Engineer: The target is an ABM domain-containing protein: MLLIIGTIRLPPDRLDEARPVMERMVRASRAEDGCLEYSYAQDVLDPGLIRITEVWRARPALDAHFRSPHLADWRASWPGLGIGERNLVLYEAGEAMPT

The starting antibody Fv, with heavy (HC) and light (LC) chains each numbered sequentially, is: VH: QVQLVQSGAEVKKPGSSVKVSCKASGYTFTFYNIHWVRQAPGQGLEWMGIIEVLSGFPYYNQRFKGRVTITADESTSTAYMELSSLRSEDTAVYYCARGDNNDNYLDYWGQGTLVTVSS VL: DIVMTQTPLSLSVTPGQPASISCRSSQSFLYSDGKRRLHWYLQKPGQSPQLLIYKASNRASGVPDRFSGSGSGTDFTLKISRVEAEDVGVYYCMQADVFLATFGQGTKLEIK

This is the structural model for those sequences.
């Protein structure tokens, strides 16, 4: 499995404007073949910090995601929404185990 | 060791195109971005654009809109920059540079490629 | 479009004396100190640019501790505590976001 974990930052007063764009991105990504998890979450202590968690079955699924029209649209929206300060890391992980 | 090795100098006519290559070695090519930066004689640095190697998506300085195409070939660890409709003002040294994926500071630079546009 | 303004555009410095270069961004960030986006490069005569300072204050590998960066918001500074002959060249600040970057005009440092 491949995990993408990290954050992006947006101005808190732009969250209402950004929300429908983020919803479209999340819904489209969750519908992709090989997407096991795709989540954006606001940090409870930092209203401008959006925590991102993605889980992909394998590299071909992630590669298809990176070529997707909805990712291109999402990234193109960042300047207008003031989104930046990306801090994302890719991890290779073994199979999930229940705890 | 991280290296970025660019293609050799070129002399071009106005109205033609140039394609500069940037061969990366010494690191995992998809873990970093590749930027293109030019410097006209006696002038400062001008950022042209970036390719996110992992996704294959380029992003451009608006000043070059429609004239610049940046690509990457993961199988050869090589990035390319093509500048079309060349003008004499495009005479410059063209650099590729490796950027950190999150913060895009340019930690390793190619040797530069001189492109001369003359009639 | 973001404009990065460097001052001064040139410096002539006696060896052993300090130097200071300012970089100002035309754009402020309300909920960010801007430090992650601001980087400094040195281009020595006849060479490719090299990373000097990244994320406002972090020295790149092999950069002497006489170089330091500071600042936040729209105003950033590069300082050289004691200028040496090998410090000659043009200094550039750069603001980089994920998909866009802009250089300052450069500051030429010469030895008196």

Analyst: All structures and binding changes here are computed predictions, unconfirmed by measurement.

Engineer: What do HC Tyr59 to Gln and LC Phe99 to Glu do to affinity?

Analyst: HC Tyr59 grazes target Arg75, while LC Phe99 rests against target Arg75 and Trp78. The pair sharply reduces predicted affinity, leaving no reliable pose. Glutamate probably cannot replace an aromatic ring against tryptophan, though either substitution could be responsible.

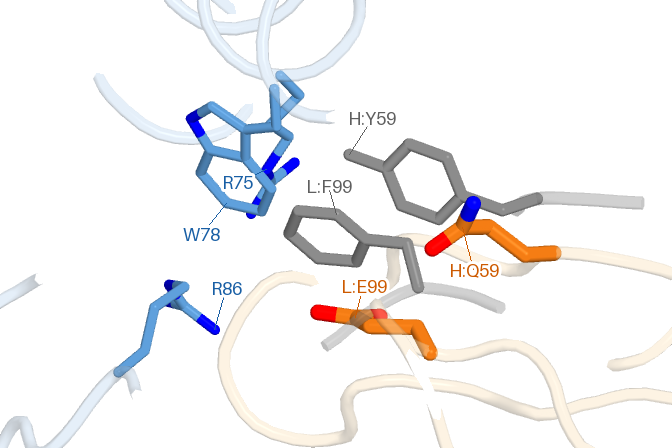
LC Phe99 to Glu and HC Tyr59 to Gln, with old side chains gray, new ones orange, and target Arg75, Trp78 and Arg86 blue. These views use one predicted model apiece and draw its polar contacts as dashes; a bond that most other predictions lack is treated as absent in the text.

Engineer: If the parent, still the starting design, acquires HC Glu52 to Asp and LC Val98 to Leu, which way does binding move?

Analyst: HC Glu52 forms salt bridges with target Arg75 and Arg86, and LC Val98 touches target Trp78 and Arg86. Steeply downward, in the prediction, with no dependable placement. Aspartate may fall short of the arginines, or leucine may crowd its neighbours.

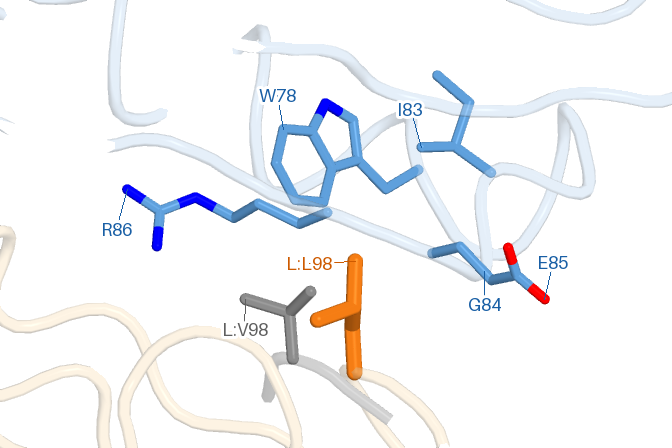
LC Val98 to Leu near target Trp78, Gly84 and Arg86.

Engineer: How do HC Leu54 to Ile and LC Ser32 to Tyr affect the bound state?

Analyst: HC Leu54 lies against target Phe66, and LC Ser32 hydrogen-bonds to target Glu85. The modelled bound state is greatly destabilised, its geometry uncertain. Tyrosine may be too long to keep serine's bond, and isoleucine's earlier branch may fit poorly.

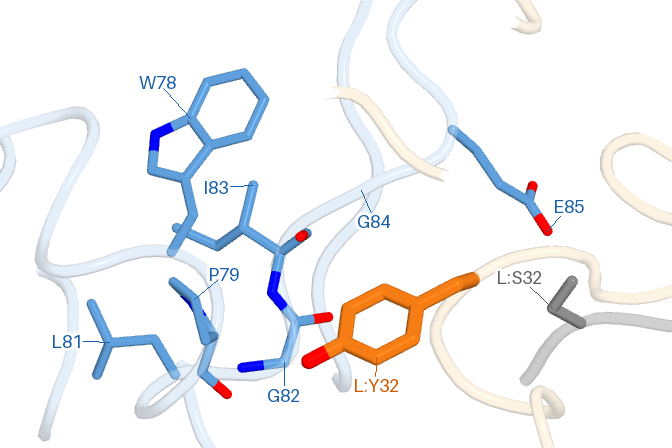
LC Ser32 to Tyr, overlaid on the parent's pose, near target Gly84 and Glu85.

Engineer: Claim: the LC Arg36 to Tyr candidate binds better than the parent. Agree or disagree?

Analyst: That arginine touches target Glu85 and hydrogen-bonds to the backbone of target Arg86. Disagree; it is predicted to bind far worse. No convincing pose emerges. A rigid, neutral ring probably cannot mimic a flexible, positive hydrogen-bond donor beside an acidic residue.

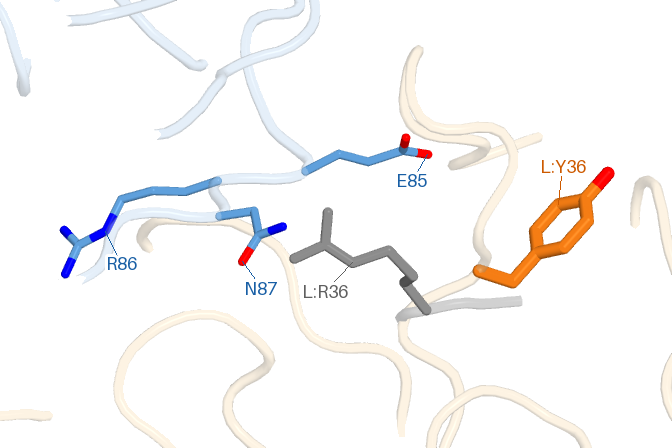
LC Arg36 to Tyr, overlaid on the parent's pose, with target Glu85, Arg86 and Asn87.

Engineer: Label HC Thr30 to Trp with HC Tyr59 to Gln as gain, loss or neutral.

Analyst: HC Thr30 only brushes target Arg59, as HC Tyr59 does target Arg75. A large predicted loss, without a reliable pose. Such faint contacts do not explain it. Both candidates containing HC Gln59 fare badly, but neither isolates it.

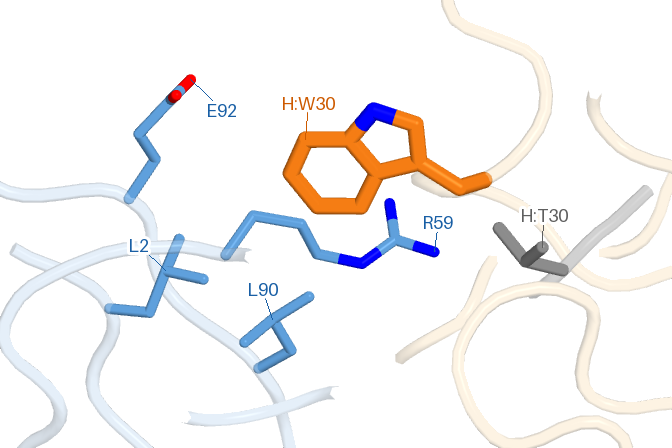
HC Thr30 to Trp near target Arg59, Leu90 and Glu92.

Engineer: What happens to affinity with HC Leu54 to Val and LC Asp97 to Pro?

Analyst: HC Leu54, in CDR-H2, contacts target Phe66, and LC Asp97, in CDR-L3, just reaches target Gly84. Predicted affinity falls, and the placement is unresolved. Valine, like isoleucine, branches close to the backbone and may meet the aromatic ring less well than leucine, but the proline's share cannot be separated here.

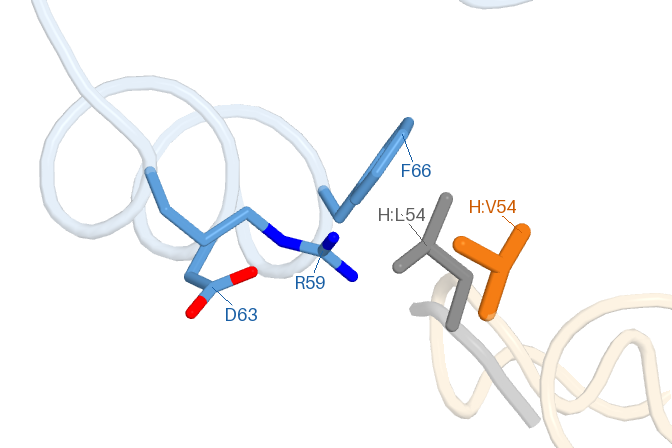
HC Leu54 to Val near target Arg59, Asp63 and Phe66.

Engineer: Suppose the parent takes HC Tyr59 to Asp and LC Gly34 to Lys. Where does binding go?

Analyst: HC Tyr59 skims target Arg75, and LC Gly34, in CDR-L1, has no consistent target contact. Far downward, by the prediction, with no trustworthy arrangement of the complex. The tyrosine may matter more than its contact suggests, or the LC loop may need glycine's flexibility.

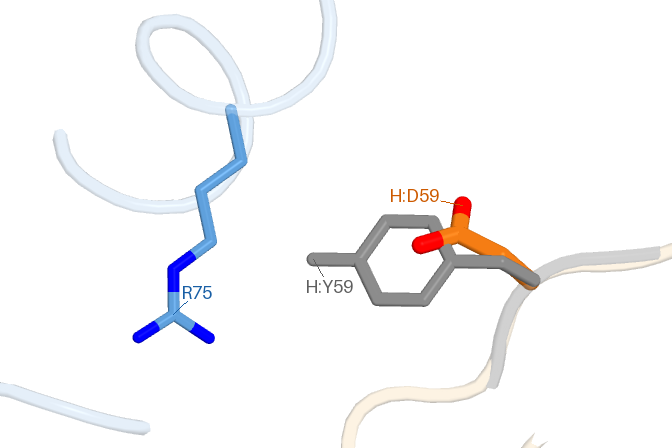
HC Tyr59 to Asp, overlaid on the parent's pose, beside target Arg75.

Engineer: How would you characterise the impact of LC Arg36 to Trp and LC Val98 to Phe on the bound state?

Analyst: LC Arg36 lies along target Glu85 and bonds to the backbone of target Arg86, while LC Val98 sits against target Trp78 and Arg86. The computed bound state is destabilised, and its contacts cannot be read reliably. Two bulky rings may be hard to accommodate, and the arginine's hydrogen bond is probably lost.

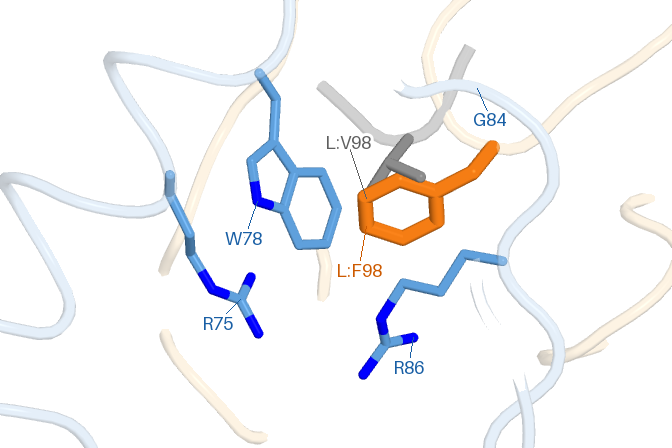
LC Val98 to Phe among target Arg75, Trp78, Gly84 and Arg86.

Engineer: Claim: HC Ser55 to Arg makes a better binder than the parent. Do you agree?

Analyst: This CDR-H2 serine rests on target Phe66. I disagree; predicted binding is far worse, with no settled pose. A long, charged side chain probably lacks room beside that ring, and target Arg75 and Arg86 nearby may repel it.

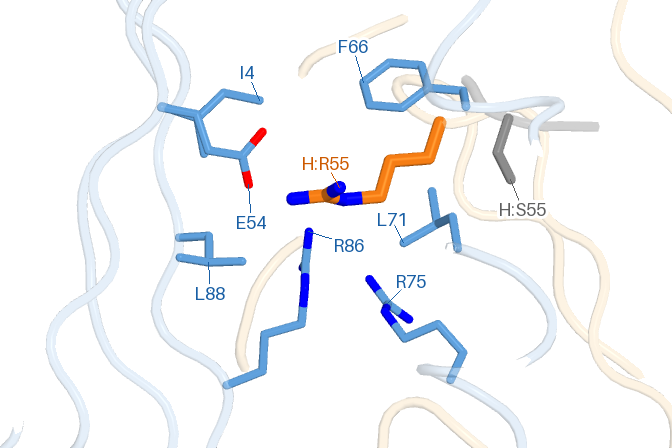
HC Ser55 to Arg near target Phe66, Leu71, Arg75 and Arg86.

Engineer: Is LC Arg36 to Thr a gain, a loss or neutral?

Analyst: This is again the arginine that meets target Glu85 and the backbone of target Arg86. A predicted loss, with the binding geometry in doubt. Threonine is probably too short to make the backbone bond. Since a small residue fails as well as an aromatic one, excess bulk alone seems an unlikely explanation, whereas lost reach or charge fits both.

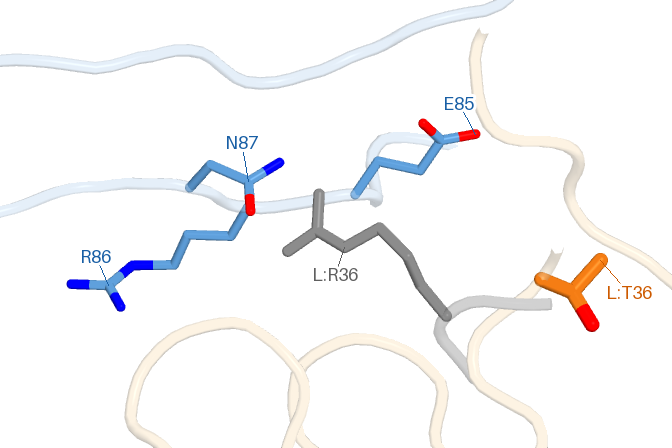
LC Arg36 to Thr beside target Glu85, Arg86 and Asn87.

Engineer: What does HC Glu52 to Tyr do to affinity?

Analyst: From CDR-H2, the glutamate pairs with both target Arg75 and Arg86. The substitution greatly reduces predicted affinity and yields no credible pose. Neutral tyrosine cannot form those salt bridges. This suggests the charge matters, and the earlier aspartate candidate hints that length does too.

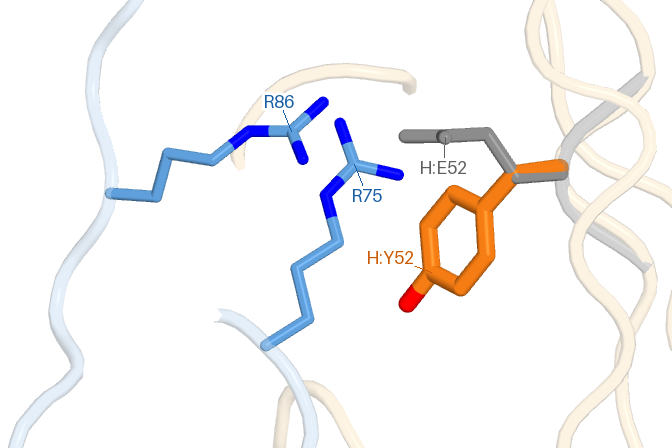
HC Glu52 to Tyr, overlaid on the parent's pose, with target Arg75 and Arg86.

Engineer: If the parent acquires HC Asn101 to Tyr and LC Tyr31 to Met, in which direction does binding move?

Analyst: HC Asn101, in CDR-H3, hardly reaches target Arg86, and LC Tyr31, in CDR-L1, lies on target Pro11 and Pro12. Strongly upward, in the prediction, so this candidate becomes the parent. HC Tyr101 hydrogen-bonds to target Arg75, lies against target Arg86 and bonds to it through its own backbone. LC Met31 makes a backbone hydrogen bond to target Arg9 and touches target Pro12 and Pro47. Elsewhere, HC Phe57 gains contact with target Ala76, and LC Arg37 forms a salt bridge with target Glu85. The tyrosine plausibly helps by engaging both arginines with its ring and hydroxyl, but neither substitution can be credited alone.

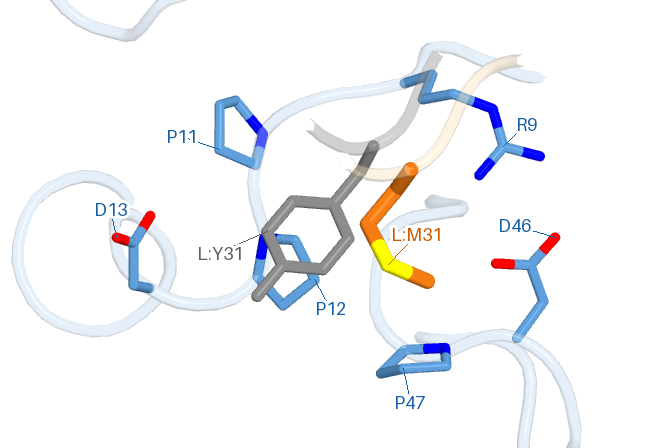
LC Tyr31 to Met near target Arg9, Pro11, Pro12 and Pro47.

Engineer: On that new parent, how does HC Ser55 to Met affect the bound state?

Analyst: The serine still touches target Phe66. The modelled bound state is severely destabilised, with no clear placement. Methionine is uncharged yet fares badly like arginine, which points to size as the likely shared problem.

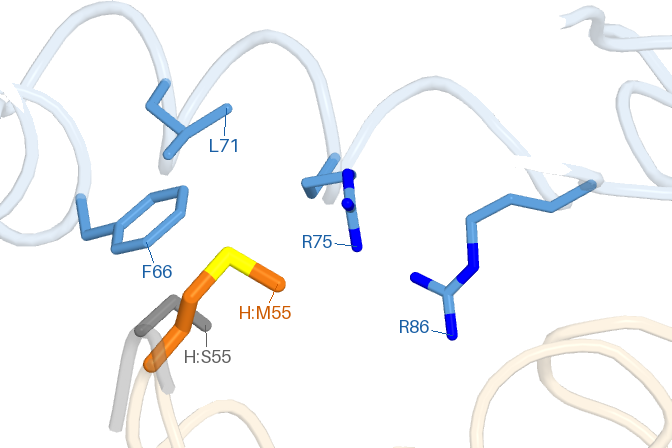
HC Ser55 to Met near target Phe66, Leu71, Arg75 and Arg86.

Engineer: Claim: the LC Arg37 to Leu candidate is a better binder than the parent. Agree or disagree?

Analyst: LC Arg37, in CDR-L1, lies against target Glu85 and forms the recently gained salt bridge with it. Agree; it is predicted to bind better, and it becomes the parent. Leucine keeps the contact with target Glu85 without the charge pairing. The contacts alone do not explain the gain, though the salt bridge may not repay the cost of stripping water from arginine and holding it still.

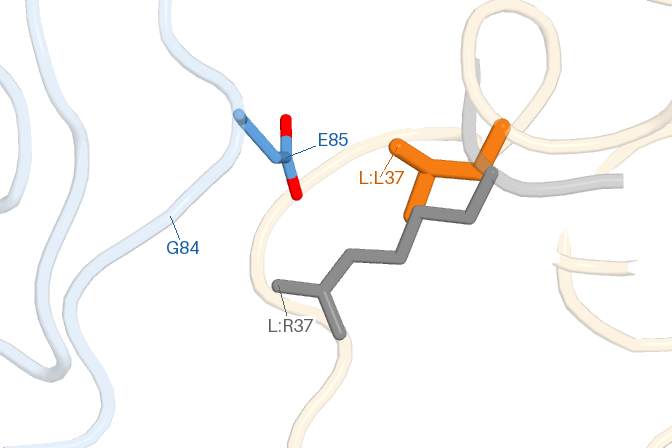
LC Arg37 to Leu beside target Gly84 and Glu85.

Engineer: Gain, loss or neutral for HC Ser55 to Val with LC Arg36 to Thr?

Analyst: HC Ser55 contacts target Phe66. In this parent, LC Arg36 hydrogen-bonds to the backbones of target Glu85 and Arg86 and touches target Asn87. A large predicted loss, leaving the pose uncertain. LC Thr36 is already unfavourable alone in the starting design, so the missing arginine probably contributes, and valine's own effect is unknown.

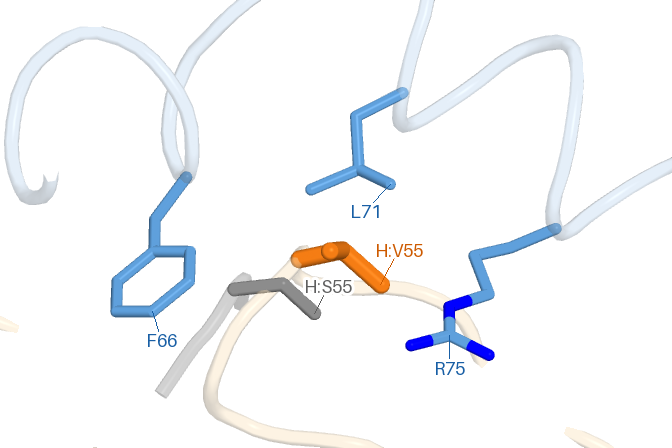
HC Ser55 to Val near target Phe66, Leu71 and Arg75.

Engineer: What do HC Ser55 to Thr and LC Asp97 to Pro do to affinity?

Analyst: HC Ser55 rests on target Phe66, and LC Asp97 now touches target Gly84 and hydrogen-bonds to the backbone of target Glu85. They raise predicted affinity, and both are carried forward. HC Thr55 reaches target Leu71 as well as Phe66, while LC Pro97 keeps only the contact with target Gly84. Its neighbour, LC Val98, settles against that glycine and forms a backbone-to-backbone hydrogen bond with it. HC Tyr101 regains a bond to target Arg75, and LC Arg36 loses its bond to the backbone of target Glu85.

Threonine's extra methyl may fill a small gap, and proline may hold CDR-L3 in a suitable shape, but their contributions are not separated. The same proline appears in the earlier losing pair, so that loss may reflect HC Val54 or the different parent.

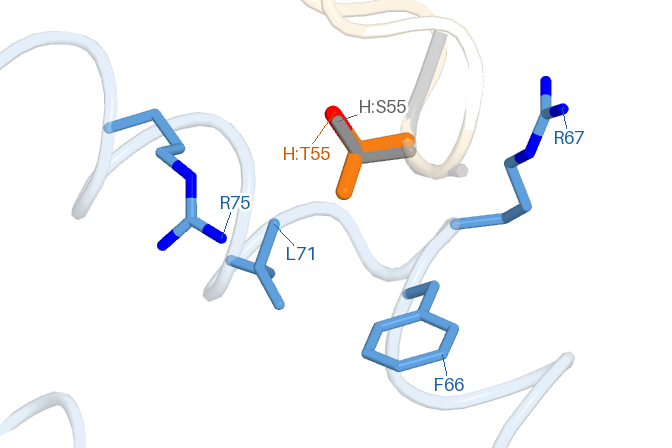
HC Ser55 to Thr near target Phe66, Arg67, Leu71 and Arg75.

Engineer: Suppose this parent acquires HC Leu54 to Ile and LC Val98 to Gly. Which way does binding go?

Analyst: HC Leu54 meets target Phe66. LC Val98 touches target Trp78, Gly84 and Arg86, and has that backbone bond to the glycine. Binding is expected to drop steeply, and no dependable pose remains. Glycine removes the side chain and may loosen the loop, although HC Ile54 also features in an earlier large loss.

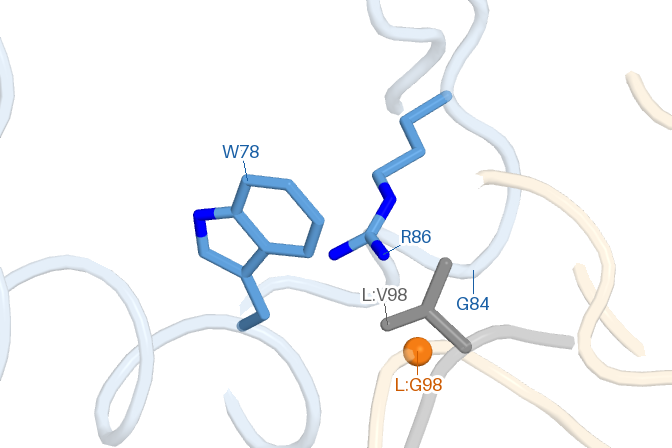
LC Val98 to Gly near target Trp78, Gly84 and Arg86.

Engineer: How would you characterise the effect of HC Thr55 to Leu on the bound state?

Analyst: The threonine fits against target Phe66 and Leu71. The predicted bound state is greatly destabilised, its geometry unresolved. Hydrophobic neighbours might seem to invite leucine, but together with methionine and arginine, this result suggests there is room only for a small side chain.

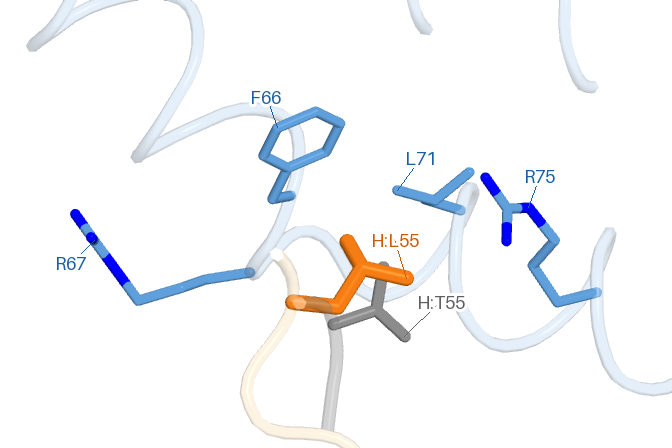
HC Thr55 to Leu near target Phe66, Arg67, Leu71 and Arg75.

Engineer: Which design is best overall?

Analyst: The one combining HC Ser55 to Thr, HC Asn101 to Tyr, LC Tyr31 to Met, LC Arg37 to Leu and LC Asp97 to Pro. It is predicted to bind far better than the starting design, with a confidently modelled interface. Its sequence is: VH: QVQLVQSGAEVKKPGSSVKVSCKASGYTFTFYNIHWVRQAPGQGLEWMGIIEVLTGFPYYNQRFKGRVTITADESTSTAYMELSSLRSEDTAVYYCARGDYNDNYLDYWGQGTLVTVSS VL: DIVMTQTPLSLSVTPGQPASISCRSSQSFLMSDGKRLLHWYLQKPGQSPQLLIYKASNRASGVPDRFSGSGSGTDFTLKISRVEAEDVGVYYCMQAPVFLATFGQGTKLEIK

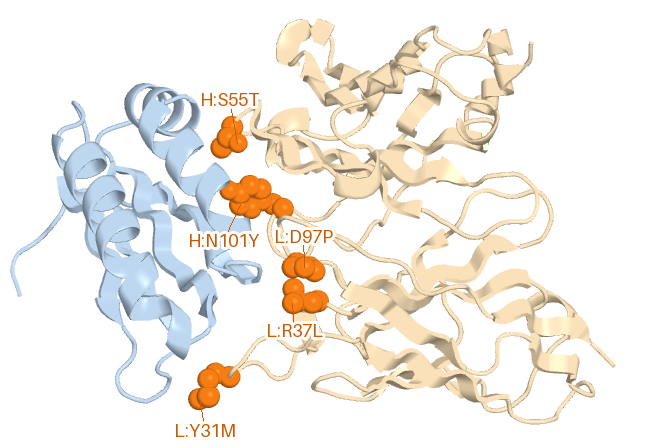
The whole final complex, with the target pale blue, the binder pale orange and the side chains that differ from the start as orange spheres.

Engineer: What does this target want from a binder?

Analyst: The predictions favour engaging target Arg75 and Arg86 together, with glutamate at HC 52 for salt bridges and tyrosine at HC 101 for hydrogen bonds and packing. They also favour bonds to the target's backbone: LC Val98 to target Gly84, LC Arg36 to target Arg86, HC Asn102 to target Leu88, and HC Tyr59 to target Arg75. Target Glu85 is served by a hydrogen bond from LC Ser32 and a nonpolar contact from LC Leu37.

Around that polar centre, they favour closely sized packing. HC Leu54 and the small HC Thr55 meet target Phe66, HC Phe57 covers target Ala72 and Ala76, and LC Val98 and Phe99 meet target Trp78. LC Pro97 lies on target Gly84, and LC Met31 on target Pro12.

They argue most directly against long side chains at HC 55, replacing LC Arg36, and trading HC Glu52 for a neutral ring. Changes to HC Leu54, HC Tyr59, LC Ser32, LC Val98 and LC Phe99 also look unfavourable, though that evidence comes only from paired substitutions.